Side-chain replacements in an antibody Fv against a DUF1934 domain-containing protein

The target, a DUF1934 domain-containing protein: MKRKVKISFQTTTFIQGQQPDAFSFDTEGDLYIKGSASYLRFKETHAHKQDVFSTMKWDGRELMLIRQGTIIMRQSFLAKEETYGRYVTPEASWETKARTDTLLVQLPTGAKQKGRIYVRYQFFLQGQLTGEHEIRLAVERIE

The starting Fv: VH: QITLKESGPTLVKPTQTLTLTCTFSGFSLGLFAVGVSWIRQPPGKALEWLASIELFDLKYYNPSLKSRLTVTKDTSKNQVVLTMTNMDPVDTATYYCARVMRGVMTYWGQGTLVTVSS VL: DIQMTQSPSSLSTSVGDRVTITCRASQDVDNSLAWYQQKPGKAPKLLIYDAKTLFSGVASRFSGSGSGTDFTFTISSLQPEDVATYFCQQSGSESDTFGQGTKLEIK

Co-folded model of the target and the binder:
């Protein structure tokens, strides 16, 4: 079963000794259930005529982010755990890792019209810590 | 604090290759595309985007200038390098580097004027 | 390439006035439109992206609207520090394209 949603998406980067750096966008997407997992699928806006389509899969414990376009990326999140991912471009492939501090997922299923996703994590590229980040989504059913 | 600074020659002769370096700090790699863009502005004229490079090595070039442009990065030095071949007096401009997110230049360097003349 | 046409090319008005600048794209760019402020001798500064989203730290008197081909930038109450040239920029094509700019002055 597939439902239309509005999404307010924000990502923030935290760097020691600096003001947090945030970037956000609004989009529309689809929320659906397949088996025991919920899927939130949406378009990230155009850059250089490139659409990036994002899927957030939630199984009740693990959040998986998949991004598809010129790049292909996969990253899991589990509360209080380290999880691995991969980032692939036409030229190369990189291993990534997230050390997740906080993970909250409340999808607007059943009678709920509003939901949210929150992830606070440290991010590693090829084993090297690159930064600390936060993802915030506000999700609202429109159908 | 996010900073970017352009460095390189301020005077170049016609036909020579221009090499500019952008040294940056205050932003990091994440799941979402963050990169550096190069933009130029001839005196009194519109801004023109040249090239972008994302921190995962994905590169984009202005199609009208693509054959003349190369962008590379050195992550150990927090630097992005632009090379533009076969310079001509019409290429005289202030050259900027900027942090780019989703095609949007969110923070800009101060710019460096490059003059192309004999 | 997508051509971006700004109007007016210059504007002189009074402190406290509402300012409106328009930008037209030769092709549909959806909401992939940004507005920049450039003061004399300085680099541009991002104000608005995705047509209507204020960038972090930007004053609420600035706003944007539109989609597709017609976009509007508004300053609700002009302040002395808003004297600058304003540029629109599309990012919905292979090449990012800027408008020619609008010079804003105070009477």
């Amino acid at each position: 079963m597939k439902r239309k949603v509005k999404i307010s998406f924000q990502t923030t980067t935290f760097i020691q000794g600096q003001q947090p750096d945030a970037f956000s966008f609004d989009t529309e997407g689809d929320l659906y259930i397949k088996g025991s997992a919920s899927y939130l699928r949406f378009k990230e806006t155009h850059a250089h005529k490139q659409d990036v389509f994002s899927t957030m899969k939630w199984d009740g414990r693990e959040l998986m982010l998949i991004r598809q376009g010129t790049i292909i990326m996969r990253q899991s999140f589990l509360a209080k755990e380290e999880t691995y991912g991969r980032y692939v471009t036409p030229e190369a492939s990189w291993e990534t890792k997230a050390r997740t501090d906080t993970l909250l997922v409340q999808l607007p299923t059943g009678a709920k019209q509003k939901g949210r996703i929150y992830v606070r994590y440290q991010f590693f590229l090829q084993g090297q810590l690159t930064g600390e980040h936060e993802i915030r989504l506000a999700v609202e059913r429109i159908e | 604090q996010i900073t970017l600074k352009e460095s390189g020659p301020t005077l170049v002769k016609p036909t020579q290759t221009l090499t500019l370096t952008c040294t940056f700090s205050g932003f990091s790699l994440g799941l979402f595309a963050v990169g550096v863009s190069w933009i130029r502005q001839p005196p009194g004229k519109a801004l023109e985007w040249l090239a972008s490079i994302e921190l995962f090595d994905l590169k984009y070039y202005n199609p009208s200038l693509k054959s003349r442009l190369t962008v590379t990065k050195d992550t150990s030095k927090n630097q992005v390098v632009l090379t533009m071949t076969n310079m001509d007096p019409v290429d005289t401009a202030t050259y900027y580097c900027a942090r780019v997110m989703r095609g949007v230049m969110t923070y800009w360097g101060q710019g460096t004027l490059v003059t192309v003349s004999s | 390439d997508i051509q971006m046409t700004q109007s007016p090319s210059s504007l002189s008005t009074s402190v406290g006035d509402r300012v409106t600048i328009t930008c037209r794209a030769s092709q549909d760019v959806d909401n992939s439109l940004a507005w920049y402020q450039q003061k004399p001798g300085k680099a541009p500064k991002l104000l608005i992206y995705d047509a209507k989203t204020l960038f972090s730290g930007v004053a609420s008197r600035f706003s944007g609207s539109g989609s597709g081909t017609d976009f509007t930038f508004t300053i609700s109450s002009l302040q002395p520090e808003d004297v600058a040239t304003y540029f629109c920029q599309q990012s919905g094509s292979e090449s990012d394209t800027f408008g020619q700019g609008t010079k804003l002055e105070i009477k």

The site lay across the target's strands and adjoining loops. Numbering is sequential along each chain; antibody residues carry VH or VL, and unprefixed residues belong to the target. VH Leu31 and VH Phe32 of CDR-H1 sat among largely hydrophobic side chains around Arg67, while VH Phe56 of CDR-H2 met Tyr87, Trp94, Phe123 and Leu125. CDR-H3 and VL Tyr49 gathered around Phe23, VH Arg99 formed a salt bridge with Asp21, and both chains touched the His48 loop. All structures and binding effects described here were computed, not measured.

1. The design carrying VH Phe27Arg and VH Arg102Thr was predicted to bind about as well as the starting Fv, which remained the current lead. VH Phe27 had only grazed Ile15, and its replacement found no steady partner. VH Arg102 had lain against Phe23 and Phe25 and hydrogen-bonded to Thr45, whereas the threonine met Tyr32 in a different pose. The tie therefore said little about the original contacts.

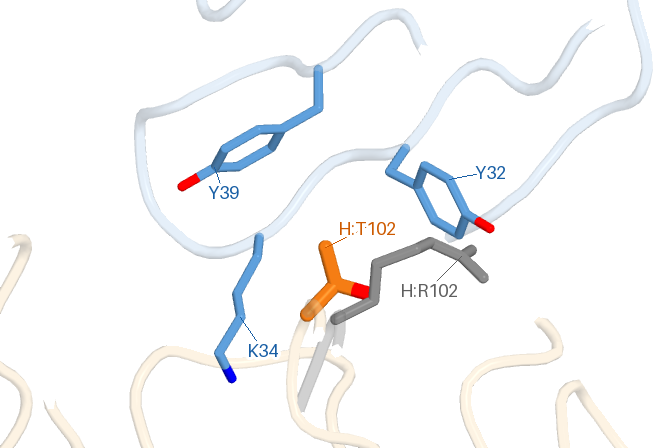
VH Arg102Thr near Tyr32, Lys34 and Tyr39, with the old binder laid onto the new pose (old side chain gray, new one orange, target residues blue). In every panel, a dashed line is a polar contact in that particular model; the description keeps to bonds found in a majority of the models.

2. VH Phe27Tyr with VH Leu29Arg left the predicted hold on the target far looser than the current lead's. VH Leu29 had rested on Leu125 and Thr130, its backbone hydrogen-bonded to Thr130 and His133. The new design could not be placed reliably. A charge on that partly hydrophobic patch was a plausible cause, though neither replacement was tested alone.

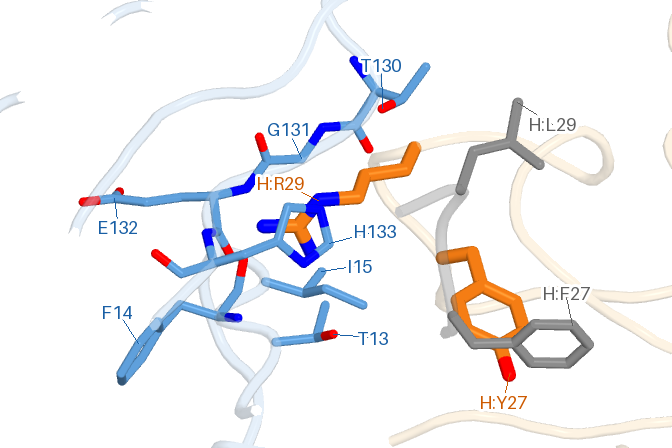
VH Leu29Arg and VH Phe27Tyr laid onto the earlier pose, near Ile15, Thr130 and His133.

3. The Fv was modified through VH Glu54Gly, VH Phe56Leu and VL Ser93Gly, and its computed affinity fell. The leucine kept Tyr87, Trp94 and Leu125 but exchanged Phe123 for Thr89, while both glycines replaced residues with only marginal contacts. The pose shifted and CDR-H1 lost hydrogen bonds to Thr130 and His133, perhaps because a smaller side chain and more flexible loops seated the Fv less firmly.

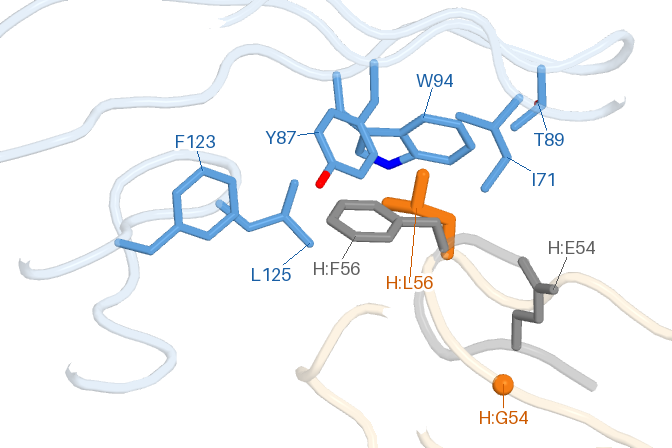
VH Phe56Leu and VH Glu54Gly beside Tyr87, Trp94, Phe123 and Leu125.

4. The predicted consequence of VH Leu31Lys with VH Phe32Tyr was greatly weakened binding. The leucine had nestled among Met73, Phe77, Tyr121 and Phe123, and the phenylalanine against Phe9, Arg67 and Ile135. No dependable pose emerged afterwards. Burying a charge or a hydroxyl is costly without a polar partner, and either could have contributed.

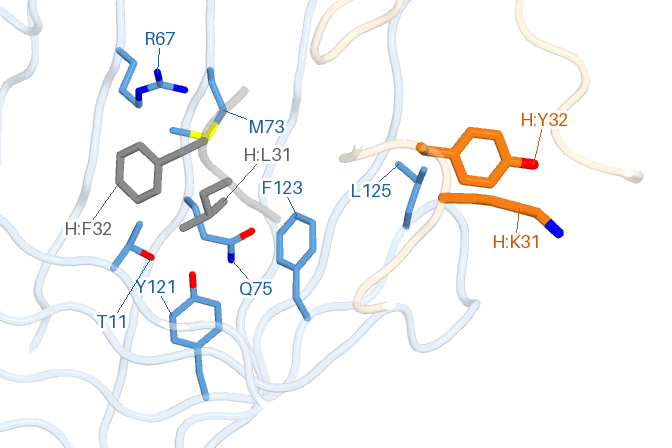
VH Phe32Tyr and VH Leu31Lys laid onto the earlier pose, near Arg67, Met73 and Phe123.

5. The design with VH Phe56Ile, VH Leu58Ile and VH Arg102Met was expected to bind far less avidly than the current lead. It adopted another pose: VH Ile56 left the Tyr87 patch for Ile66 and Arg74, VH Ile58 met Lys57 instead of Thr70, and VH Met102 met Tyr32 instead of Phe23, Phe25 and Thr45. Hydrophobic character alone was apparently not enough to preserve the fit.

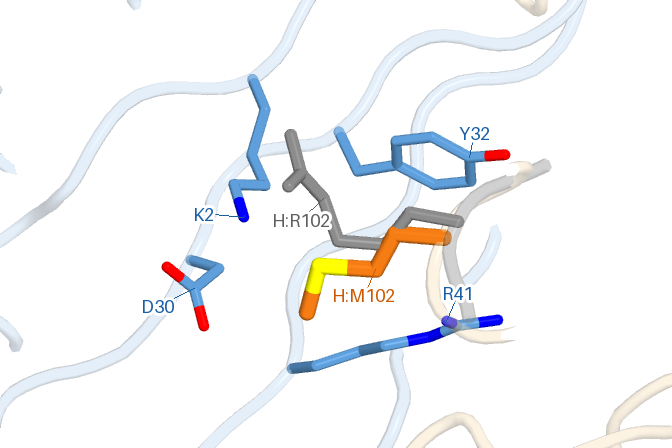
VH Arg102Met near Lys2, Tyr32 and Arg41, with the old binder laid onto the new pose.

6. VH Glu54Tyr, VH Leu58Asn and VH Arg102Tyr left the modelled hold tighter, and this design became the current lead. VH Tyr102 kept Phe23 and Phe25, added Ala47, and hydrogen-bonded to Glu44 instead of Thr45; a ring bearing a hydroxyl plausibly suited this aromatic patch with its acidic edge. VH Tyr54 lay against His48, whereas the glutamate had merely brushed Tyr87, and VH Asn58 met His48 instead of Thr70. As the pose shifted, the backbone hydrogen bond to His133 passed from VH Leu29 to VH Gly30. No single replacement could be credited.

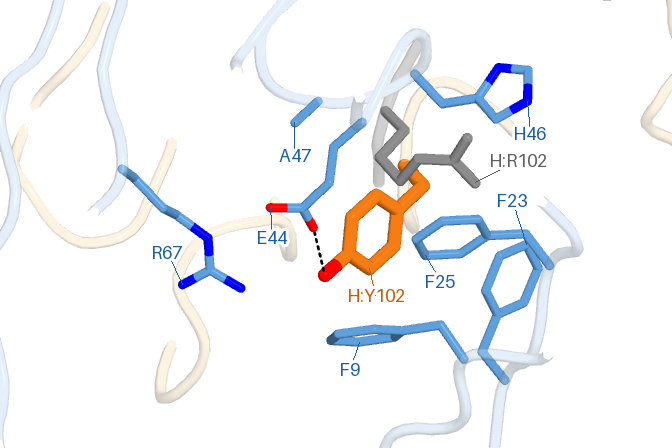
VH Arg102Tyr among Phe23, Phe25, Glu44 and Ala47.

7. With VH Met101Tyr, VH Tyr102Val and VH Thr106Leu, predicted affinity fell steeply below the current lead's. All three outgoing residues had touched Phe23, and the design had no trustworthy pose. Valine could supply neither the ring nor the hydroxyl of VH Tyr102, while the two larger replacements may have crowded Phe23.

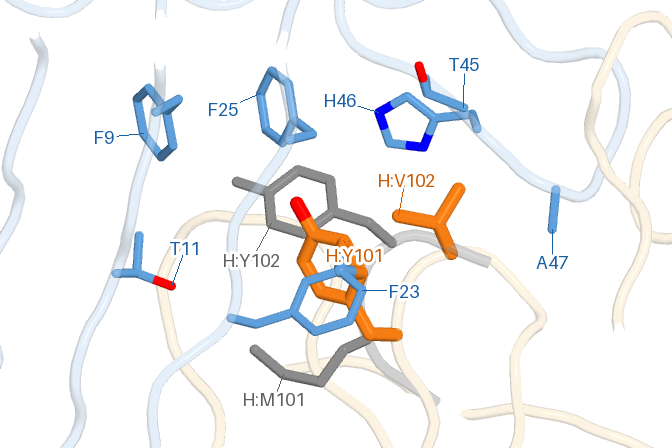
VH Tyr102Val and VH Met101Tyr beside Phe23, Phe25 and Ala47.

8. VH Gly30Met, VH Arg99Tyr and VL Asn31Asp resulted in much weaker computed binding. VH Gly30 had bonded to His133 through its backbone and VH Arg99 had paired with Asp21, while VL Asn31 had no stable contact. Tyrosine cannot form that salt bridge, but without a reliable new pose the cause remained uncertain.

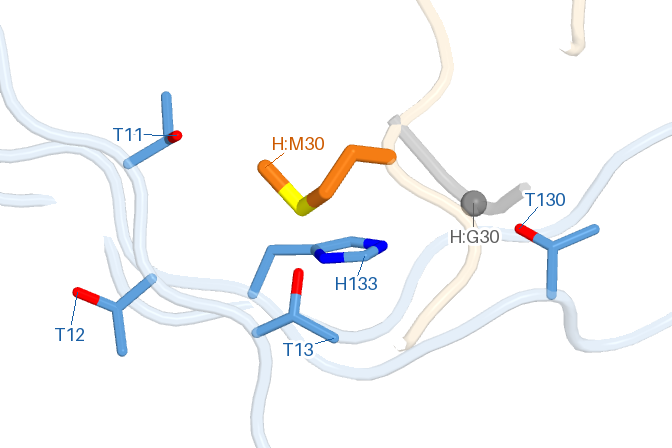
VH Gly30Met laid onto the earlier pose, near Thr13, Thr130 and His133.

9. The design with VH Gly30Asn and VH Tyr54Asn was predicted to bind far less avidly than the current lead. VH Asn30 only skimmed Thr13 and His133, without the glycine's hydrogen bond, and VH Asn54 lost the tyrosine's contact with His48. In the shifted pose VH Phe32 also gave up Ala47 and a backbone bond to His48, suggesting a poorer grip on that loop.

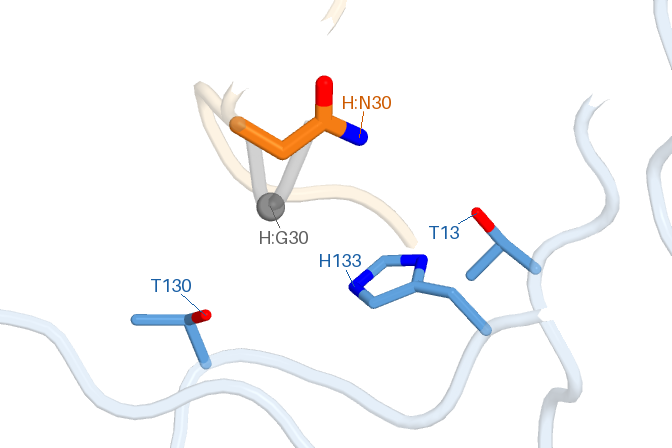
VH Gly30Asn beside Thr13, Thr130 and His133.

10. VH Tyr102Glu with VL Tyr49Asn left the expected hold far looser. Both tyrosines had leaned on Phe23, the first bonding to Glu44 and the second to the Ser24 backbone. In a different pose, VH Glu102 formed salt bridges with Lys2 and Arg41, and VL Asn49 had no lasting contact. Losing both rings and bringing an acid toward Glu44 probably disfavored the original site.

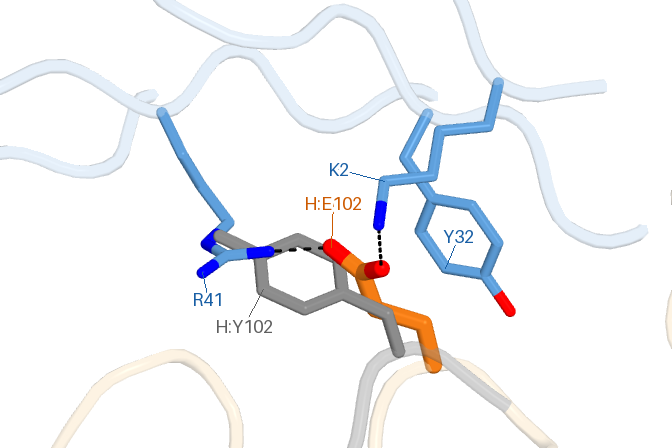
VH Tyr102Glu near Lys2, Tyr32 and Arg41, with the old binder laid onto the new pose.

11. The current lead was modified through VH Phe56Pro and VH Met101Gln, and its modelled affinity dropped sharply. The proline touched Ile71 and Trp94 rather than Tyr87, Phe123 and Leu125. The glutamine kept Phe23 and added a hydrogen bond to Thr11, but the pose shifted and VH Gly30 lost its bond to His133. Proline's small, constrained ring may have been unable to cover the aromatic patch.

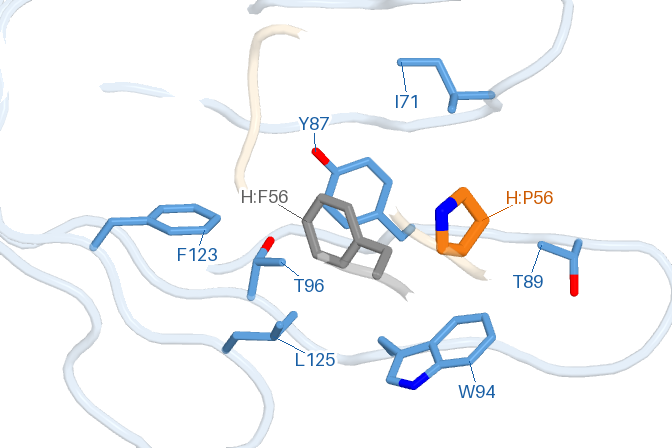
VH Phe56Pro beside Ile71, Tyr87, Trp94 and Leu125.

12. The predicted consequence of VH Tyr60Gln with VL Ser91Lys was weakened binding. VH Tyr60 had lain along His48 and Lys49, bonded to the His48 backbone; the glutamine still bonded to His48 but traded Lys49 for Gln50. VL Lys91 reached Ala47 and the Thr45 backbone, whereas the serine had grazed His46. These gains apparently did not repay a shift that cost CDR-H1 contacts with His133 and Ala47.

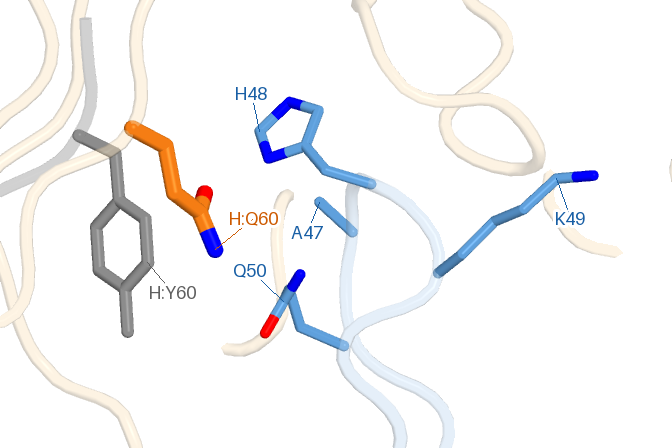
VH Tyr60Gln beside His48, Lys49 and Gln50.

13. The design with VH Phe56Thr, VH Met101Gly and VL Asn31Phe was expected to bind much less avidly than the current lead. The threonine met Ile71 and Thr89 instead of Tyr87, Phe123 and Leu125, the glycine scarcely reached Phe23, and VL Phe31 was as unengaged as its predecessor. Hydrogen bonds to Thr130 and His133 also went. Trimming two hydrophobic contacts at once was the likely cost.

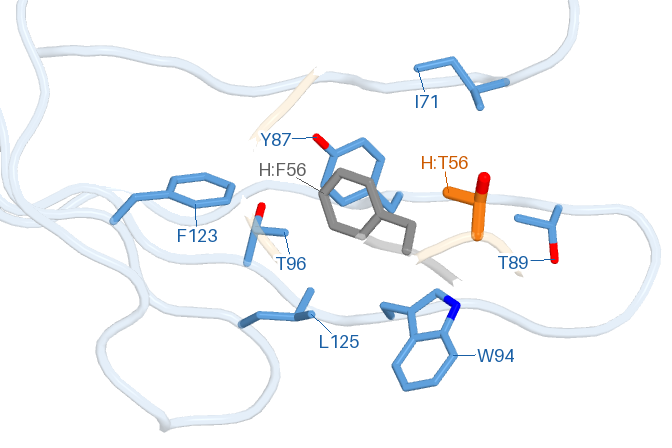
VH Phe56Thr beside Ile71, Tyr87, Thr89 and Leu125.

14. VH Asn58Leu, VL Asp50Thr and VL Glu94Lys tightened the predicted hold, and this design became the current lead. The restored leucine kept His48 and added Thr70 and Ile71, plausibly a better match for that nonpolar surface. VL Thr50 lost a faint contact with Phe25, and VL Lys94 stayed against Gln50 without the glutamate's hydrogen bond. VH Leu55 gained His48 and Ile71, and VH Ala33 took over the backbone bond to His48 from VH Phe32, although bonds to Thr130 and His133 were lost.

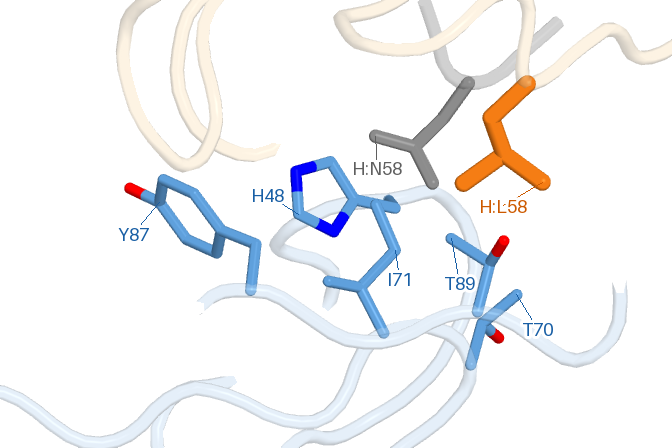
VH Asn58Leu beside His48, Thr70 and Ile71.

15. With VH Leu55Met, VH Leu58Asn and VL Lys94Glu, computed affinity fell far below the current lead's. The methionine met Leu125 instead of His48, Ile71 and Tyr87, and the asparagine hardly reached Ile71. VL Glu94 exchanged Gln50 for a backbone bond to His48, while CDR-H1 lost packing on Ala47 and His48. The two leucines may have worked together to bridge His48 and Ile71, since VH Asn58 had been tolerated beside VH Leu55 in design 6.

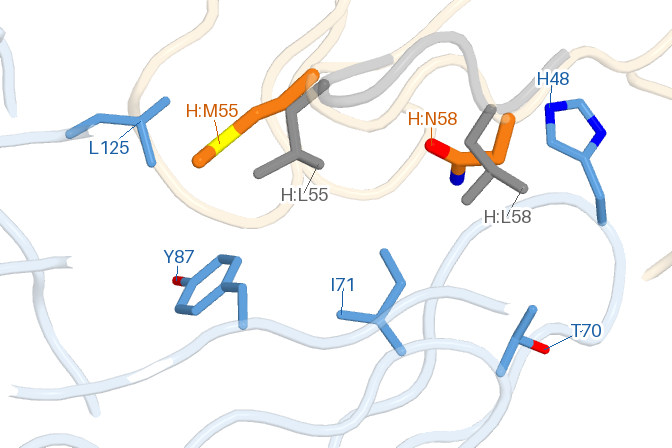
VH Leu55Met and VH Leu58Asn near His48, Ile71, Tyr87 and Leu125.

16. VL Phe55Tyr with VL Lys94Glu roughly preserved predicted binding, and the current lead was kept. Neither VL Phe55 nor its replacement engaged the target steadily. VL Glu94 hydrogen-bonded to Gln50 and, through its backbone, to Lys49, where the lysine had simply rested on Gln50. The charge here thus seemed to matter little, suggesting that other replacements drove designs 14 and 15.

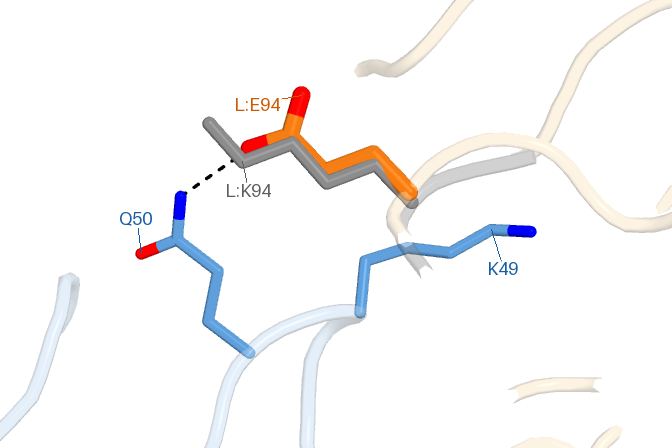
VL Lys94Glu beside Lys49 and Gln50.

17. The design with VH Gly30Leu and VL Asp30Lys was predicted to bind more avidly than the current lead, and replaced it. The glycine had by now only fleeting contact with Phe123 and Leu125, whereas the leucine settled against Leu125 and Thr130. VL Asp30 had lacked a steady partner, and the lysine came close to Lys43, an unfavorable pairing of charges. The added packing was therefore the likelier explanation, though it was not isolated. Methionine and asparagine had replaced VH Gly30 in an earlier lead, where its backbone still bonded to His133, and alongside different replacements.

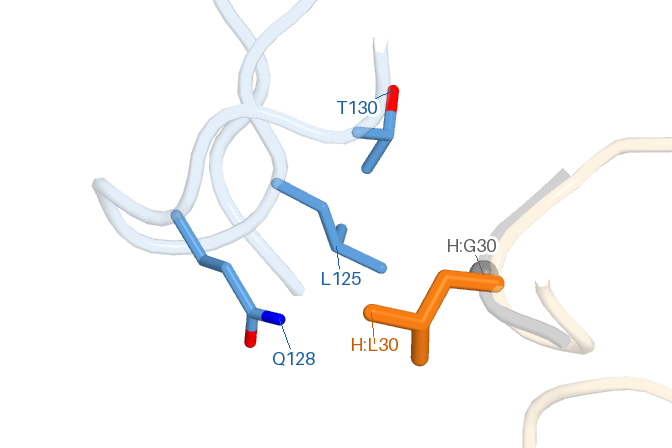
VH Gly30Leu beside Leu125, Gln128 and Thr130.

Design 17 was the best overall, with predicted binding far stronger than at the start and a confidently modelled interface. It carried VH Gly30Leu, VH Glu54Tyr, VH Arg102Tyr, VL Asp30Lys, VL Asp50Thr and VL Glu94Lys, while VH Leu58 had been replaced and then restored.

The final Fv: VH: QITLKESGPTLVKPTQTLTLTCTFSGFSLLLFAVGVSWIRQPPGKALEWLASIYLFDLKYYNPSLKSRLTVTKDTSKNQVVLTMTNMDPVDTATYYCARVMYGVMTYWGQGTLVTVSS VL: DIQMTQSPSSLSTSVGDRVTITCRASQDVKNSLAWYQQKPGKAPKLLIYTAKTLFSGVASRFSGSGSGTDFTFTISSLQPEDVATYFCQQSGSKSDTFGQGTKLEIK

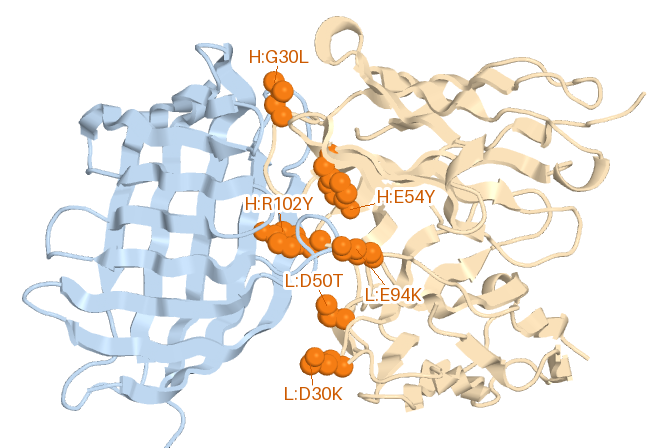
The final complex, with the target pale blue, the Fv pale orange and side chains that differ from the start as orange spheres.

The predictions favored well-fitted hydrophobic side chains in three areas, although replacements always came in groups, so each preference is an inference. Around Phe23 and Phe25 they favored VH Tyr102, whose hydroxyl could reach Glu44, supported by VH Met101, VH Thr106, VL Tyr49 and the salt bridge from VH Arg99 to Asp21. At the His48 loop they favored the rings of VH Tyr54 and VH Tyr60, with aliphatic VH Leu55 and VH Leu58 spanning to Ile71. Across Tyr87, Trp94 and Leu125 they favored aromatic VH Phe56, with VH Leu30 extending the cover toward Thr130 and nonpolar VH Leu31 and VH Phe32 retained alongside it.

The predictions went against designs that put charges in place of VH Leu29, VH Leu31 or VH Tyr102, shrank VH Phe56, or removed the interface tyrosines. New hydrogen bonds or salt bridges did not rescue designs that had given up this packing.